# Review of an antibody Fv designed against a DUF6922 protein

The target was a DUF6922 domain-containing protein from Chloroflexota: MSAIPISLKPFFQEYDINKLSAEKDAHTIIERVLQFGNRQEIKWLFSTYASKSIIEWINQFGEDKLPQPHLNFWQIVLDIKDE

The starting Fv was: VH: QVQLVQSGAEVKKPGSSVKVSCKASGGNFENKKLGWVRQAPGQGLEWVGSVIPLYNFTNYARKFQGRVTITADKSSNIAYMELTSLRFEDTAVYYCARSGRYSDSSSDSYFYSAMAVWGQGTTVTVSS VL: QSALTQPPSASGSPGQSVTISCTGTYNDVNLIDFVSWYQQHAGKVPKLMIFEVSKRPSGVPDRFSGSKSGNTASLTVSGLQAEDEADYYCSSFDFVDLLYVFGGGTKLTVL

A model of the two together, with the target as the first chain:
């Protein structure tokens, strides 16, 4: 897994970002990058984790962890929920 | 029954611009990703870009970055693709397409990344 | 260069099975997990035949099936019929760039 971008530091203020592990802290990293990440950080997220895993995270935790409009946005971008 | 109906054929000179329209009927226009695909004569399908009308969120293939603008008018359910600085190699059929949902299962989760509904295509010819 | 590679042509006789491959150019298995297949007859618009590797939209005959193995997705057309003669494109979503990609297409000829 690639190193966590230092540009994400403002969204992990209660953590020491140098001690976060992309492997062990995936749940929190996915949650925060999907809410607050810029284009480059989003590219890092999808380059670091399997896309299927991120989609499963959204389906399992998105209603609880992603406030609107973020949940609806990602569901449309990724074509995971359709009417 | 979602339908996508596109504007008519265009003949343009090199260096000019073209704006193709795509009117959606039947359904949820602003909450759907609408994409544009082109096909040059005898060639394969090529992704141009997309818009999510609700968020005015656009994404363009690198080949077209700087020359393409995709917009949507939520009040009329029409999306537009404008391509500028036209070249001979921009001669193609331009399709709009929209994602769709297929589920026949008892599952509440869907992983779906496909263009299920296609417009009839708009032929753009760039010639002197 | 497309991120998805297809053979330029395939052929079979009526009643036989033909398999068309779609391989990720950069060995990116994420791309193969979400492959769709489109059929395009000459002069017609593309039609979605398979999505999410192996799922069929309503109205697509079950002789069209999809699968994957490693970095390759496959479309299999069994019980080949004359009307199956068309161009076939694989496609997937590039989650890094948030863009769809297409394979180069395969012309299927029914002999």
């Amino acid at each position: 897994m690639s190193a966590i971008p230092i540009s994400l530091k403002p969204f992990f203020q209660e953590y020491d970002i140098n001690k976060l592990s992309a492997e062990k802290d995936a749940h929190t990293i996915i949650e925060r990058v999907l809410q607050f990440g810029n284009r480059q950080e989003i590219k890092w997220l999808f380059s670091t984790y399997a896309s299927k895993s991120i989609i499963e995270w959204i389906n399992q935790f998105g209603e609880d962890k992603l406030p609107q409009p973020h949940l609806n946005f990602w569901q449309i971008v990724l074509d995971i929920k359709d009417e | 029954q979602v339908q996508l109906v596109q504007s008519g054929a265009e003949v343009k000179k090199p260096g000019s611009s073209v704006k193709v329209s795509c009117k959606a009927s039947g359904g949820n226009f602003e909450n759907k990703k609408l994409g544009w695909v082109r096909q040059a004569p005898g060639q394969g399908l090529e992704w141009v870009g997309s818009v999510i009308p609700l968020y005015n969120f656009t994404n363009y293939a690198r080949k077209f970055q700087g020359r393409v603008t995709i917009t949507a008018d939520k009040s009329s359910n029409i999306a537009y693709m404008e391509l500028t600085s036209l070249r001979f190699e921009d001669t193609a059929v331009y399709y709009c397409a929209r994602s769709g949902r297929y589920s026949d299962s008892s599952s509440d989760s869907y992983f779906y990344s496909a263009m299920a509904v296609w417009g009839q295509g708009t032929t753009v010819t760039v010639s002197s | 260069q497309s991120a998805l590679t297809q053979p330029p042509s395939a052929s079979g006789s009526p009643g036989q099975s033909v398999t068309i491959s779609c391989t990720g150019t950069y060995n990116d298995v994420n791309l193969i997990d979400f492959v769709s297949w489109y059929q395009q007859h000459a002069g017609k618009v593309p039609k979605l035949m398979i999505f999410e590797v192996s799922k069929r939209p309503s109205g697509v005959p079950d002789r069209f099936s999809g699968s994957k193995s490693g970095n390759t997705a496959s479309l299999t057309v069994s019980g080949l019929q004359a009307e199956d003669e068309a161009d076939y494109y694989c496609s997937s979503f590039d989650f890094v760039d948030l863009l769809y990609v297409f394979g180069g297409g395969t012309k299927l000829t029914v002999l």

The site was largely helical. The heavy chain covered target Arg39 and the stretch from Pro69 to Val77, while the light chain lay across Lys43, Phe46, Ser51, Lys52, Ile55 and Leu78. Both reached Asp79, in a target loop that continued through Ile80 and Asp82.

All structures and binding outcomes here were predicted from modelled interfaces, not measured. Binder residues are marked heavy or light and numbered sequentially along each chain; unmarked residues are the target's. Each mutant was built from and compared with the template, the best design up to that point.

## Mutant 1

Heavy Phe111Arg + light Asn30Asp replaced a ring lying against Ile55 and Ile80, and an amide that touched Ala50 and hydrogen-bonded to the Ser51 backbone. The mutant came out ahead in the prediction and became the template.

Heavy Arg111 gave up Ile55, kept Ile80 and formed a salt bridge with Asp82. Light Asp30 bonded to both the backbone and side chain of Ser51, and heavy Ser113 gained a hydrogen bond to Asp79. A positive charge plausibly suited the acidic loop, though either replacement could have driven the gain.

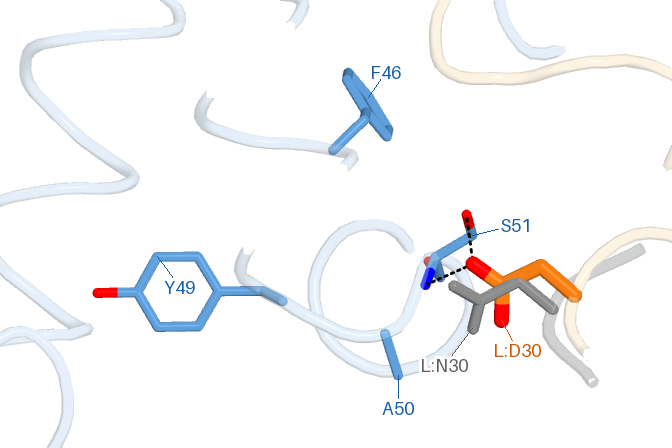
Light Asn30Asp near Phe46, Tyr49, Ala50 and Ser51, with the old side chain gray, the new one orange and target residues blue. Throughout, dashed lines are the polar contacts of just the one model drawn; the text goes by what most predictions agree on, which may be fewer bonds.

## Mutant 2

Heavy Arg111Lys + heavy Ser113Pro + light Phe95Leu altered the partners of Asp82 and Asp79, plus a ring seated among Phe46, Ser51, Ile55 and Leu78. Computed binding went down sharply.

The salt bridge and the serine's hydrogen bond disappeared, and light Leu95 reached only Phe46 and Leu78. Weakening polar and nonpolar contacts together probably explained the drop.

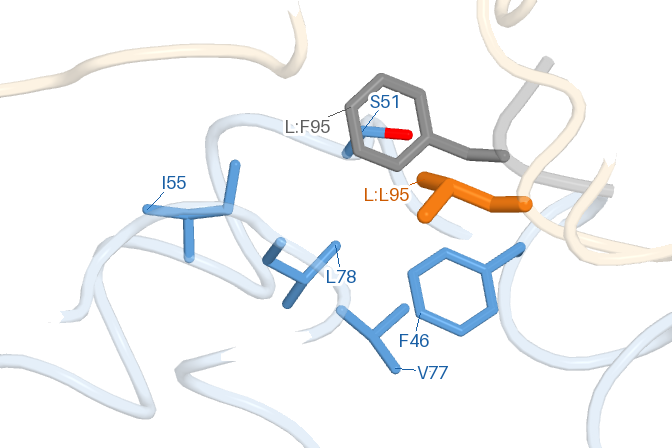
Light Phe95Leu among target Phe46, Ser51, Ile55, Val77 and Leu78.

## Mutant 3

Heavy Tyr112Val + light Tyr100His exchanged two tyrosines that only grazed Asp79, the first also skimming Leu78. Predicted binding was essentially unchanged, and the template was kept.

Heavy Val112 stayed marginal, light His100 had no stable contact, and heavy Ser113 lost its bond to Asp79. Neither ring appeared essential in this template.

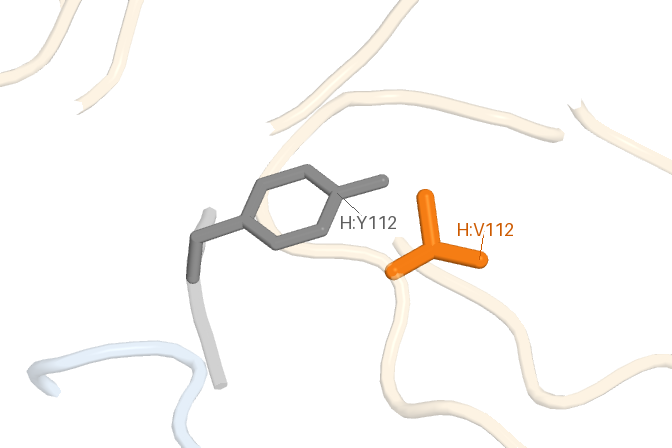
Heavy Tyr112Val, with the old binder overlaid on the new pose and no target residue near enough to draw.

## Mutant 4

Heavy Tyr112Phe + light Leu98Asn changed the same peripheral tyrosine and a leucine resting on Val77. The mutant ranked far lower.

Heavy Phe112 gained contact with Ile55 and a backbone hydrogen bond to Asp79. However, light Asn98 and heavy Phe57 both left Val77, and bonds to Asn72 and Arg39 were lost. Poorer nonpolar cover for Val77 may have outweighed the gains.

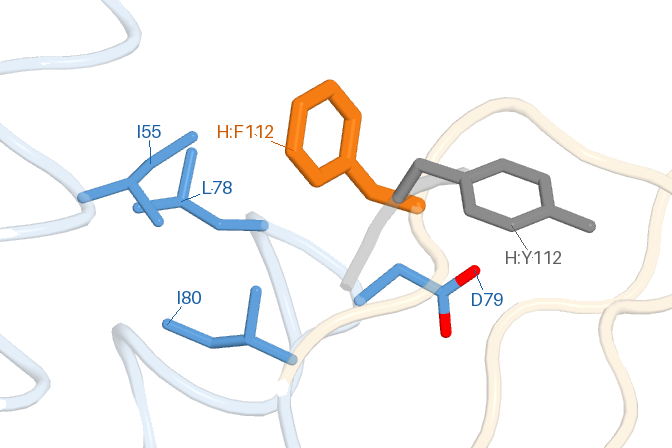
Heavy Tyr112Phe beside target Ile55, Leu78, Asp79 and Ile80.

## Mutant 5

Heavy Leu54Pro + heavy Thr58Pro + light Asp97Tyr replaced a leucine brushing Asn72, a threonine whose backbone bonded to Arg39, and an aspartate paired with Lys43. It came out far behind in the prediction.

Heavy Pro54 met Ile76, but the backbone bond was gone, and light Tyr97 leaned on Lys43 without balancing its charge. Two prolines may also have strained the second heavy-chain binding loop.

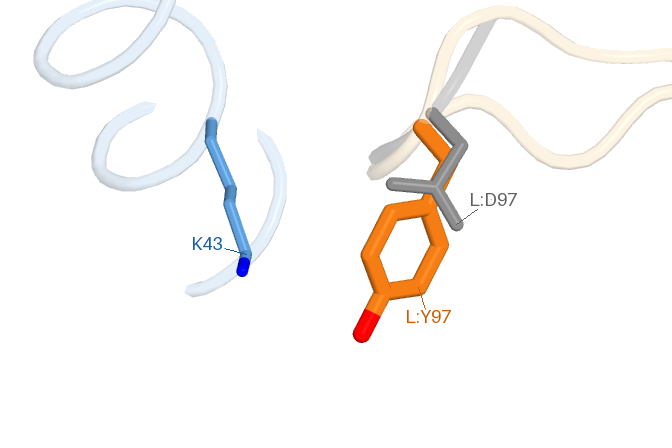
Light Asp97Tyr next to target Lys43.

## Mutant 6

Heavy Lys33Met + light Val96Trp changed a lysine that lay against Val77 and bonded to its backbone, and a valine touching Lys43 and Phe46. The pair was predicted to diminish binding greatly.

The complex could not be modelled reliably, leaving the new contacts unknown. Methionine lacks the lysine's hydrogen-bonding amine, and tryptophan may have been too bulky against the helix.

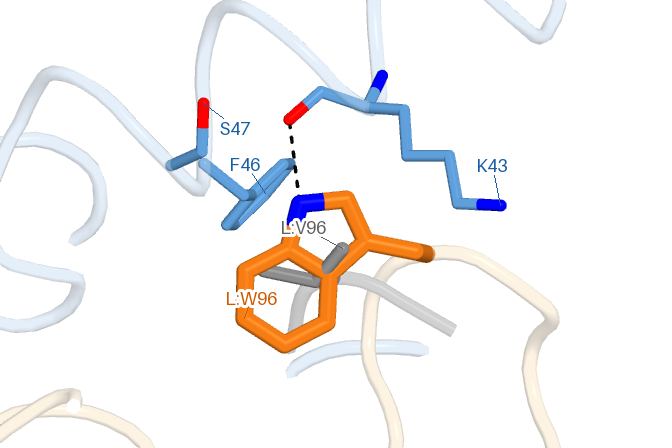
Light Val96Trp with target Lys43, Phe46 and Ser47.

## Mutant 7

In heavy Tyr55Leu + heavy Phe57Met + heavy Ala114Leu, the tyrosine had covered Pro69 and Phe73 and bonded to Asn72. The phenylalanine had touched Arg39, Phe73 and Val77, while the alanine had no lasting partner. Computed binding fell steeply.

Heavy Leu55 contacted Phe73 and Ile76, but neither other new residue engaged the target. Nonaromatic side chains probably could not cover this patch as the two rings had.

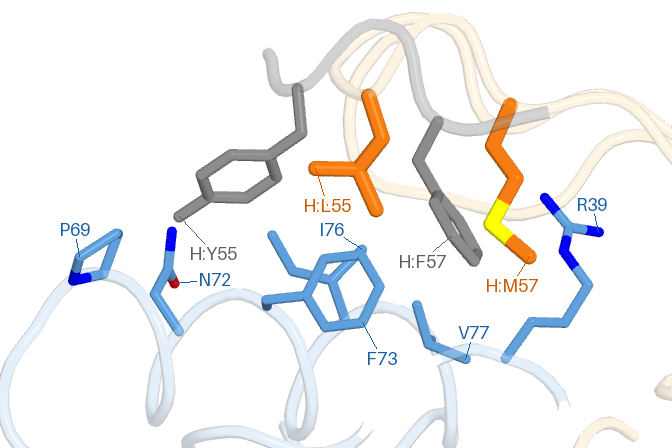
Heavy Tyr55Leu + heavy Phe57Met facing target Arg39, Pro69, Asn72, Phe73, Ile76 and Val77.

## Mutant 8

Heavy Lys33Gly + light Phe95Ile replaced the lysine on Val77 and the ring among Phe46, Ile55 and Leu78. The design ranked much lower.

No trustworthy pose emerged, so contacts could not explain the result. Both mutants lacking heavy Lys33 had behaved this way, suggesting an anchoring role, although neither changed it alone.

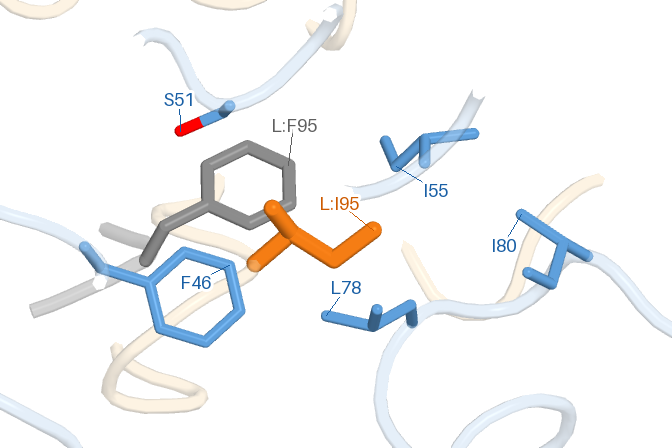
Light Phe95Ile, overlaid on the earlier design's pose, with target Phe46, Ser51, Ile55, Leu78 and Ile80.

## Mutant 9

Heavy Tyr55Phe + heavy Ser107Gly + light Val96Pro altered the tyrosine bonded to Asn72, a serine without stable contacts, and the valine on Lys43 and Phe46. The combination was predicted to boost binding, and it became the template.

Heavy Phe55 lay against Pro69, Asn72 and Phe73, light Pro96 kept the valine's partners, and heavy Gly107 remained unengaged. Asn72 lost its hydrogen bonds from the tyrosine and heavy Asn31, so these seemed dispensable here. The contacts did not clearly explain the gain; proline may have steadied its loop.

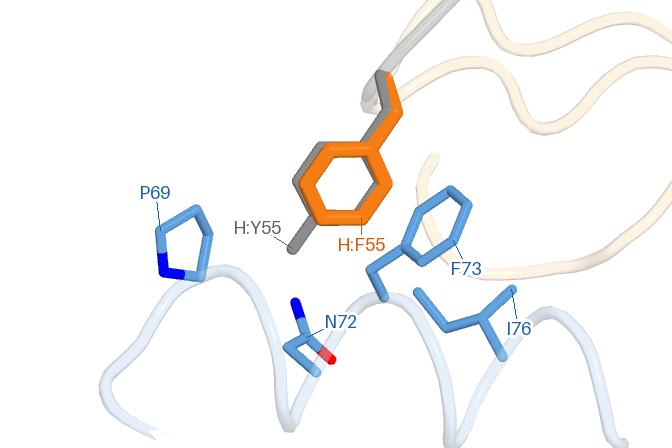
Heavy Tyr55Phe against target Pro69, Asn72, Phe73 and Ile76.

## Mutant 10

Heavy Phe55Met + heavy Thr58Tyr + heavy Asn59Gln changed the ring over Pro69, Asn72 and Phe73, a threonine now just grazing Arg39, and an asparagine hydrogen-bonded to Arg39. Computed binding dropped substantially.

Heavy Met55 lost Pro69, heavy Tyr58 found no stable partner, and heavy Gln59 did not keep the bond. Both ring shape and amide reach may have mattered.

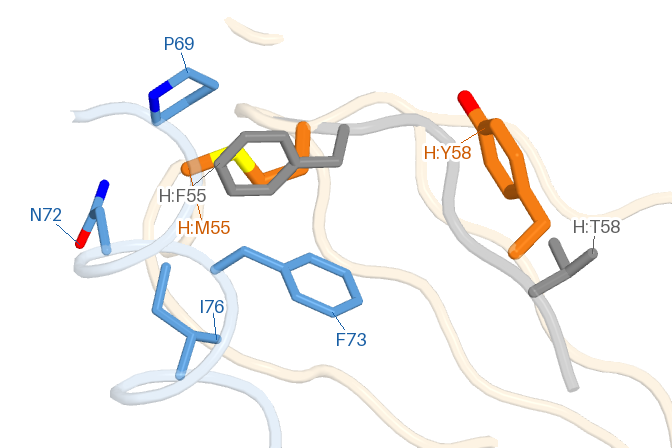
Heavy Phe55Met + heavy Thr58Tyr with target Pro69, Asn72, Phe73 and Ile76.

## Mutant 11

Heavy Phe55Leu + light Pro96Ile put branched side chains in place of that ring and the proline on Lys43 and Phe46. The prediction placed this mutant far behind.

Its pose was too uncertain to interpret. Since both new residues were nonpolar, hydrophobicity alone was apparently insufficient at one or both positions.

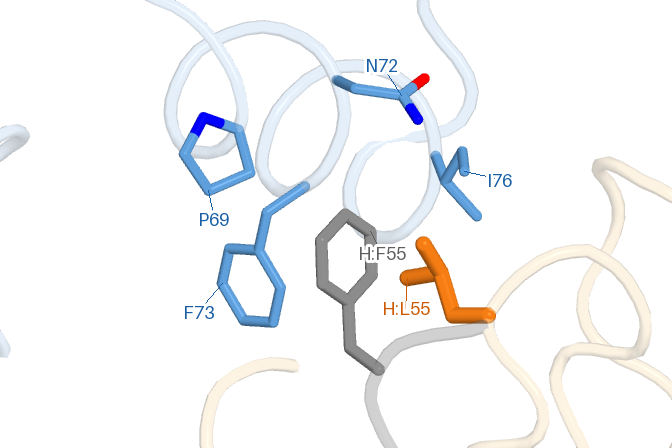
Heavy Phe55Leu near target Pro69, Asn72, Phe73 and Ile76.

## Mutant 12

Heavy Ser99Gly + light Pro96Val replaced a serine hydrogen-bonded to Asp79 and returned valine to the position on Lys43 and Phe46. It ranked far below the template.

Light Val96 kept the same partners, while heavy Gly99 lost the bond. That implicated the serine, but reversing the proline replacement could also have contributed.

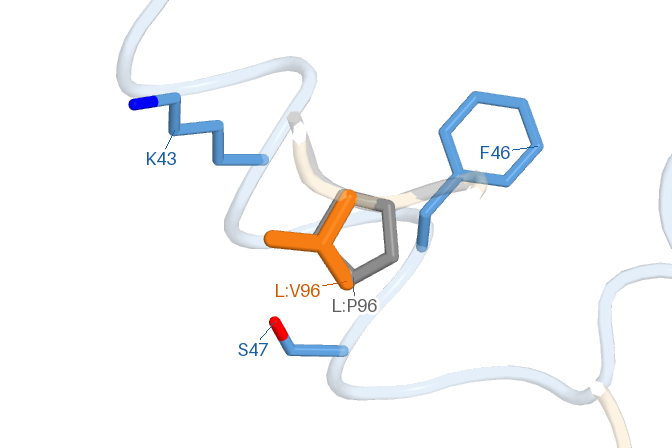
Light Pro96Val beside target Lys43, Phe46 and Ser47.

## Mutant 13

Heavy Tyr112Met + light Phe95Tyr + light Pro96Asp changed the tyrosine skimming Asp79 and two neighbours that shared Phe46. Computed binding went down, though more moderately.

Heavy Met112 stayed peripheral, and light Tyr95 retained the old ring's contacts. Light Asp96 only brushed the helix and formed no salt bridge with Lys43, so a charge was probably a poor substitute for the proline's nonpolar fit.

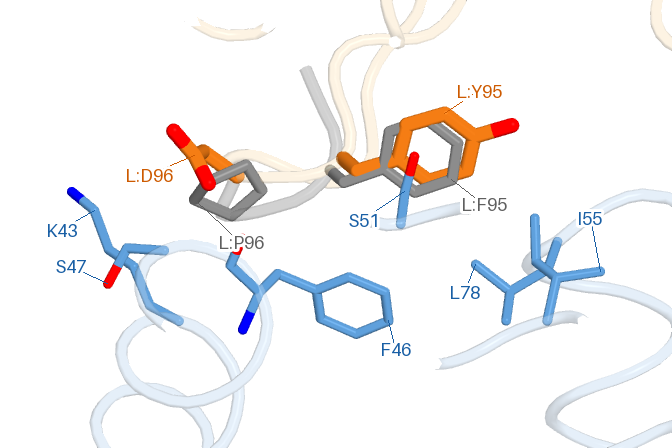
Light Phe95Tyr + light Pro96Asp among target Lys43, Phe46, Ser47, Ser51, Ile55 and Leu78.

## Mutant 14

Heavy Lys32Arg + heavy Leu54Ile + light Phe93Tyr replaced a lysine paired with Asp82, a leucine grazing Asn72, and a ring at the edge of Val77 and Leu78. They were predicted to diminish binding severely.

The salt bridge survived and the other contacts remained faint, so the interface offered no explanation for the loss.

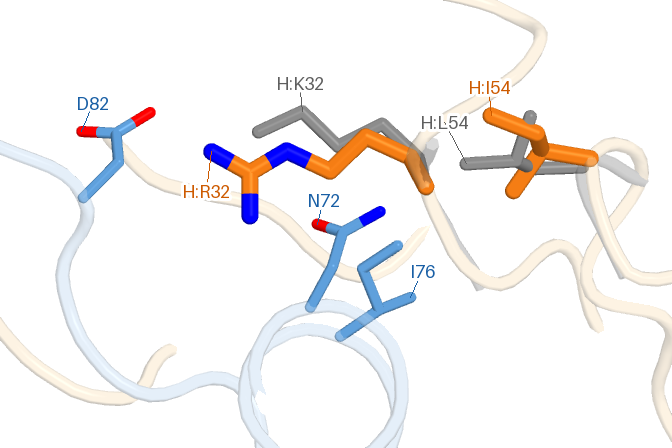
Heavy Lys32Arg + heavy Leu54Ile with target Asn72, Ile76 and Asp82.

## Mutant 15

Heavy Thr58Ala + heavy Arg111Gly shortened the threonine near Arg39 and the arginine paired with Asp82. The mutant came out far behind in the prediction.

The arginine's salt bridge vanished and the Fv shifted. It gained contacts from Lys81 to Glu83, while heavy Ile52 and heavy Phe57 slipped off Val77. The arginine may have helped hold the pose, though its effect was not isolated.

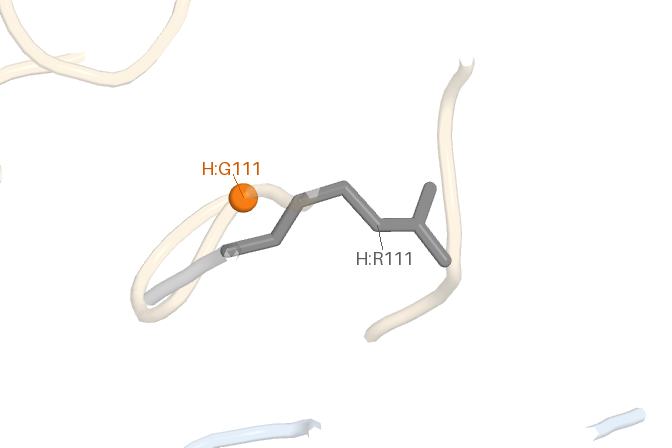
Heavy Arg111Gly, with the old binder superimposed on the new pose and no target residue within drawing range.

## The best design

Mutant 9 was the best overall and ranked far higher than the start, with a confidently modelled interface. It carried heavy Tyr55Phe + heavy Ser107Gly + heavy Phe111Arg + light Asn30Asp + light Val96Pro.

Its sequence was: VH: QVQLVQSGAEVKKPGSSVKVSCKASGGNFENKKLGWVRQAPGQGLEWVGSVIPLFNFTNYARKFQGRVTITADKSSNIAYMELTSLRFEDTAVYYCARSGRYSDSSGDSYRYSAMAVWGQGTTVTVSS VL: QSALTQPPSASGSPGQSVTISCTGTYNDVDLIDFVSWYQQHAGKVPKLMIFEVSKRPSGVPDRFSGSKSGNTASLTVSGLQAEDEADYYCSSFDFPDLLYVFGGGTKLTVL

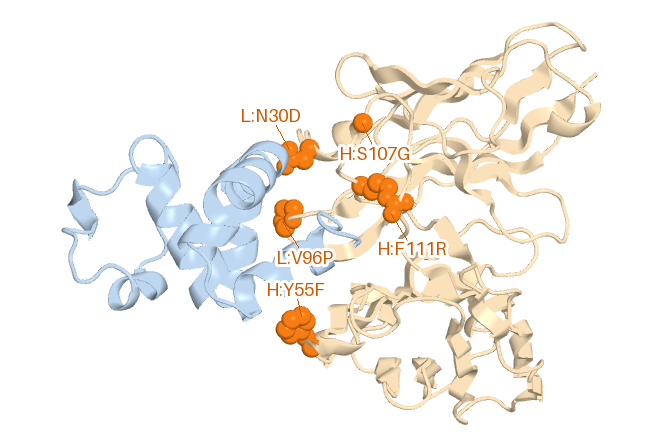
The whole final complex, with the target pale blue, the binder pale orange and side chains that differ from the start as orange spheres.

## What the predictions favored

The predictions favored aromatic cover on both nonpolar patches: phenylalanines at heavy 55 and 57 around Phe73, and light Phe95 among Phe46, Ile55 and Leu78. Compact light Pro96 fitted against Lys43 and Phe46, while heavy Ile52 and light Leu98 covered Val77.

Around these patches, they favored matched polar partners. Heavy Lys33 and heavy Ser99 held Asp79, heavy Lys32 and heavy Arg111 paired with Asp82, and light Asp97 paired with Lys43. Short hydrogen-bond acceptors, light Asp30 and heavy Asn59, met Ser51 and Arg39 respectively.

Because replacements always came in groups, these preferences remained inferences. Heavy 112 and light 100 tolerated one joint change, whereas even conservative swaps elsewhere could be costly. The predictions argued against trading the central rings for nonaromatic side chains, removing partners of the acidic loop, putting prolines at heavy 54 and 58, adding bulk or charge at light 96, and making light 98 polar.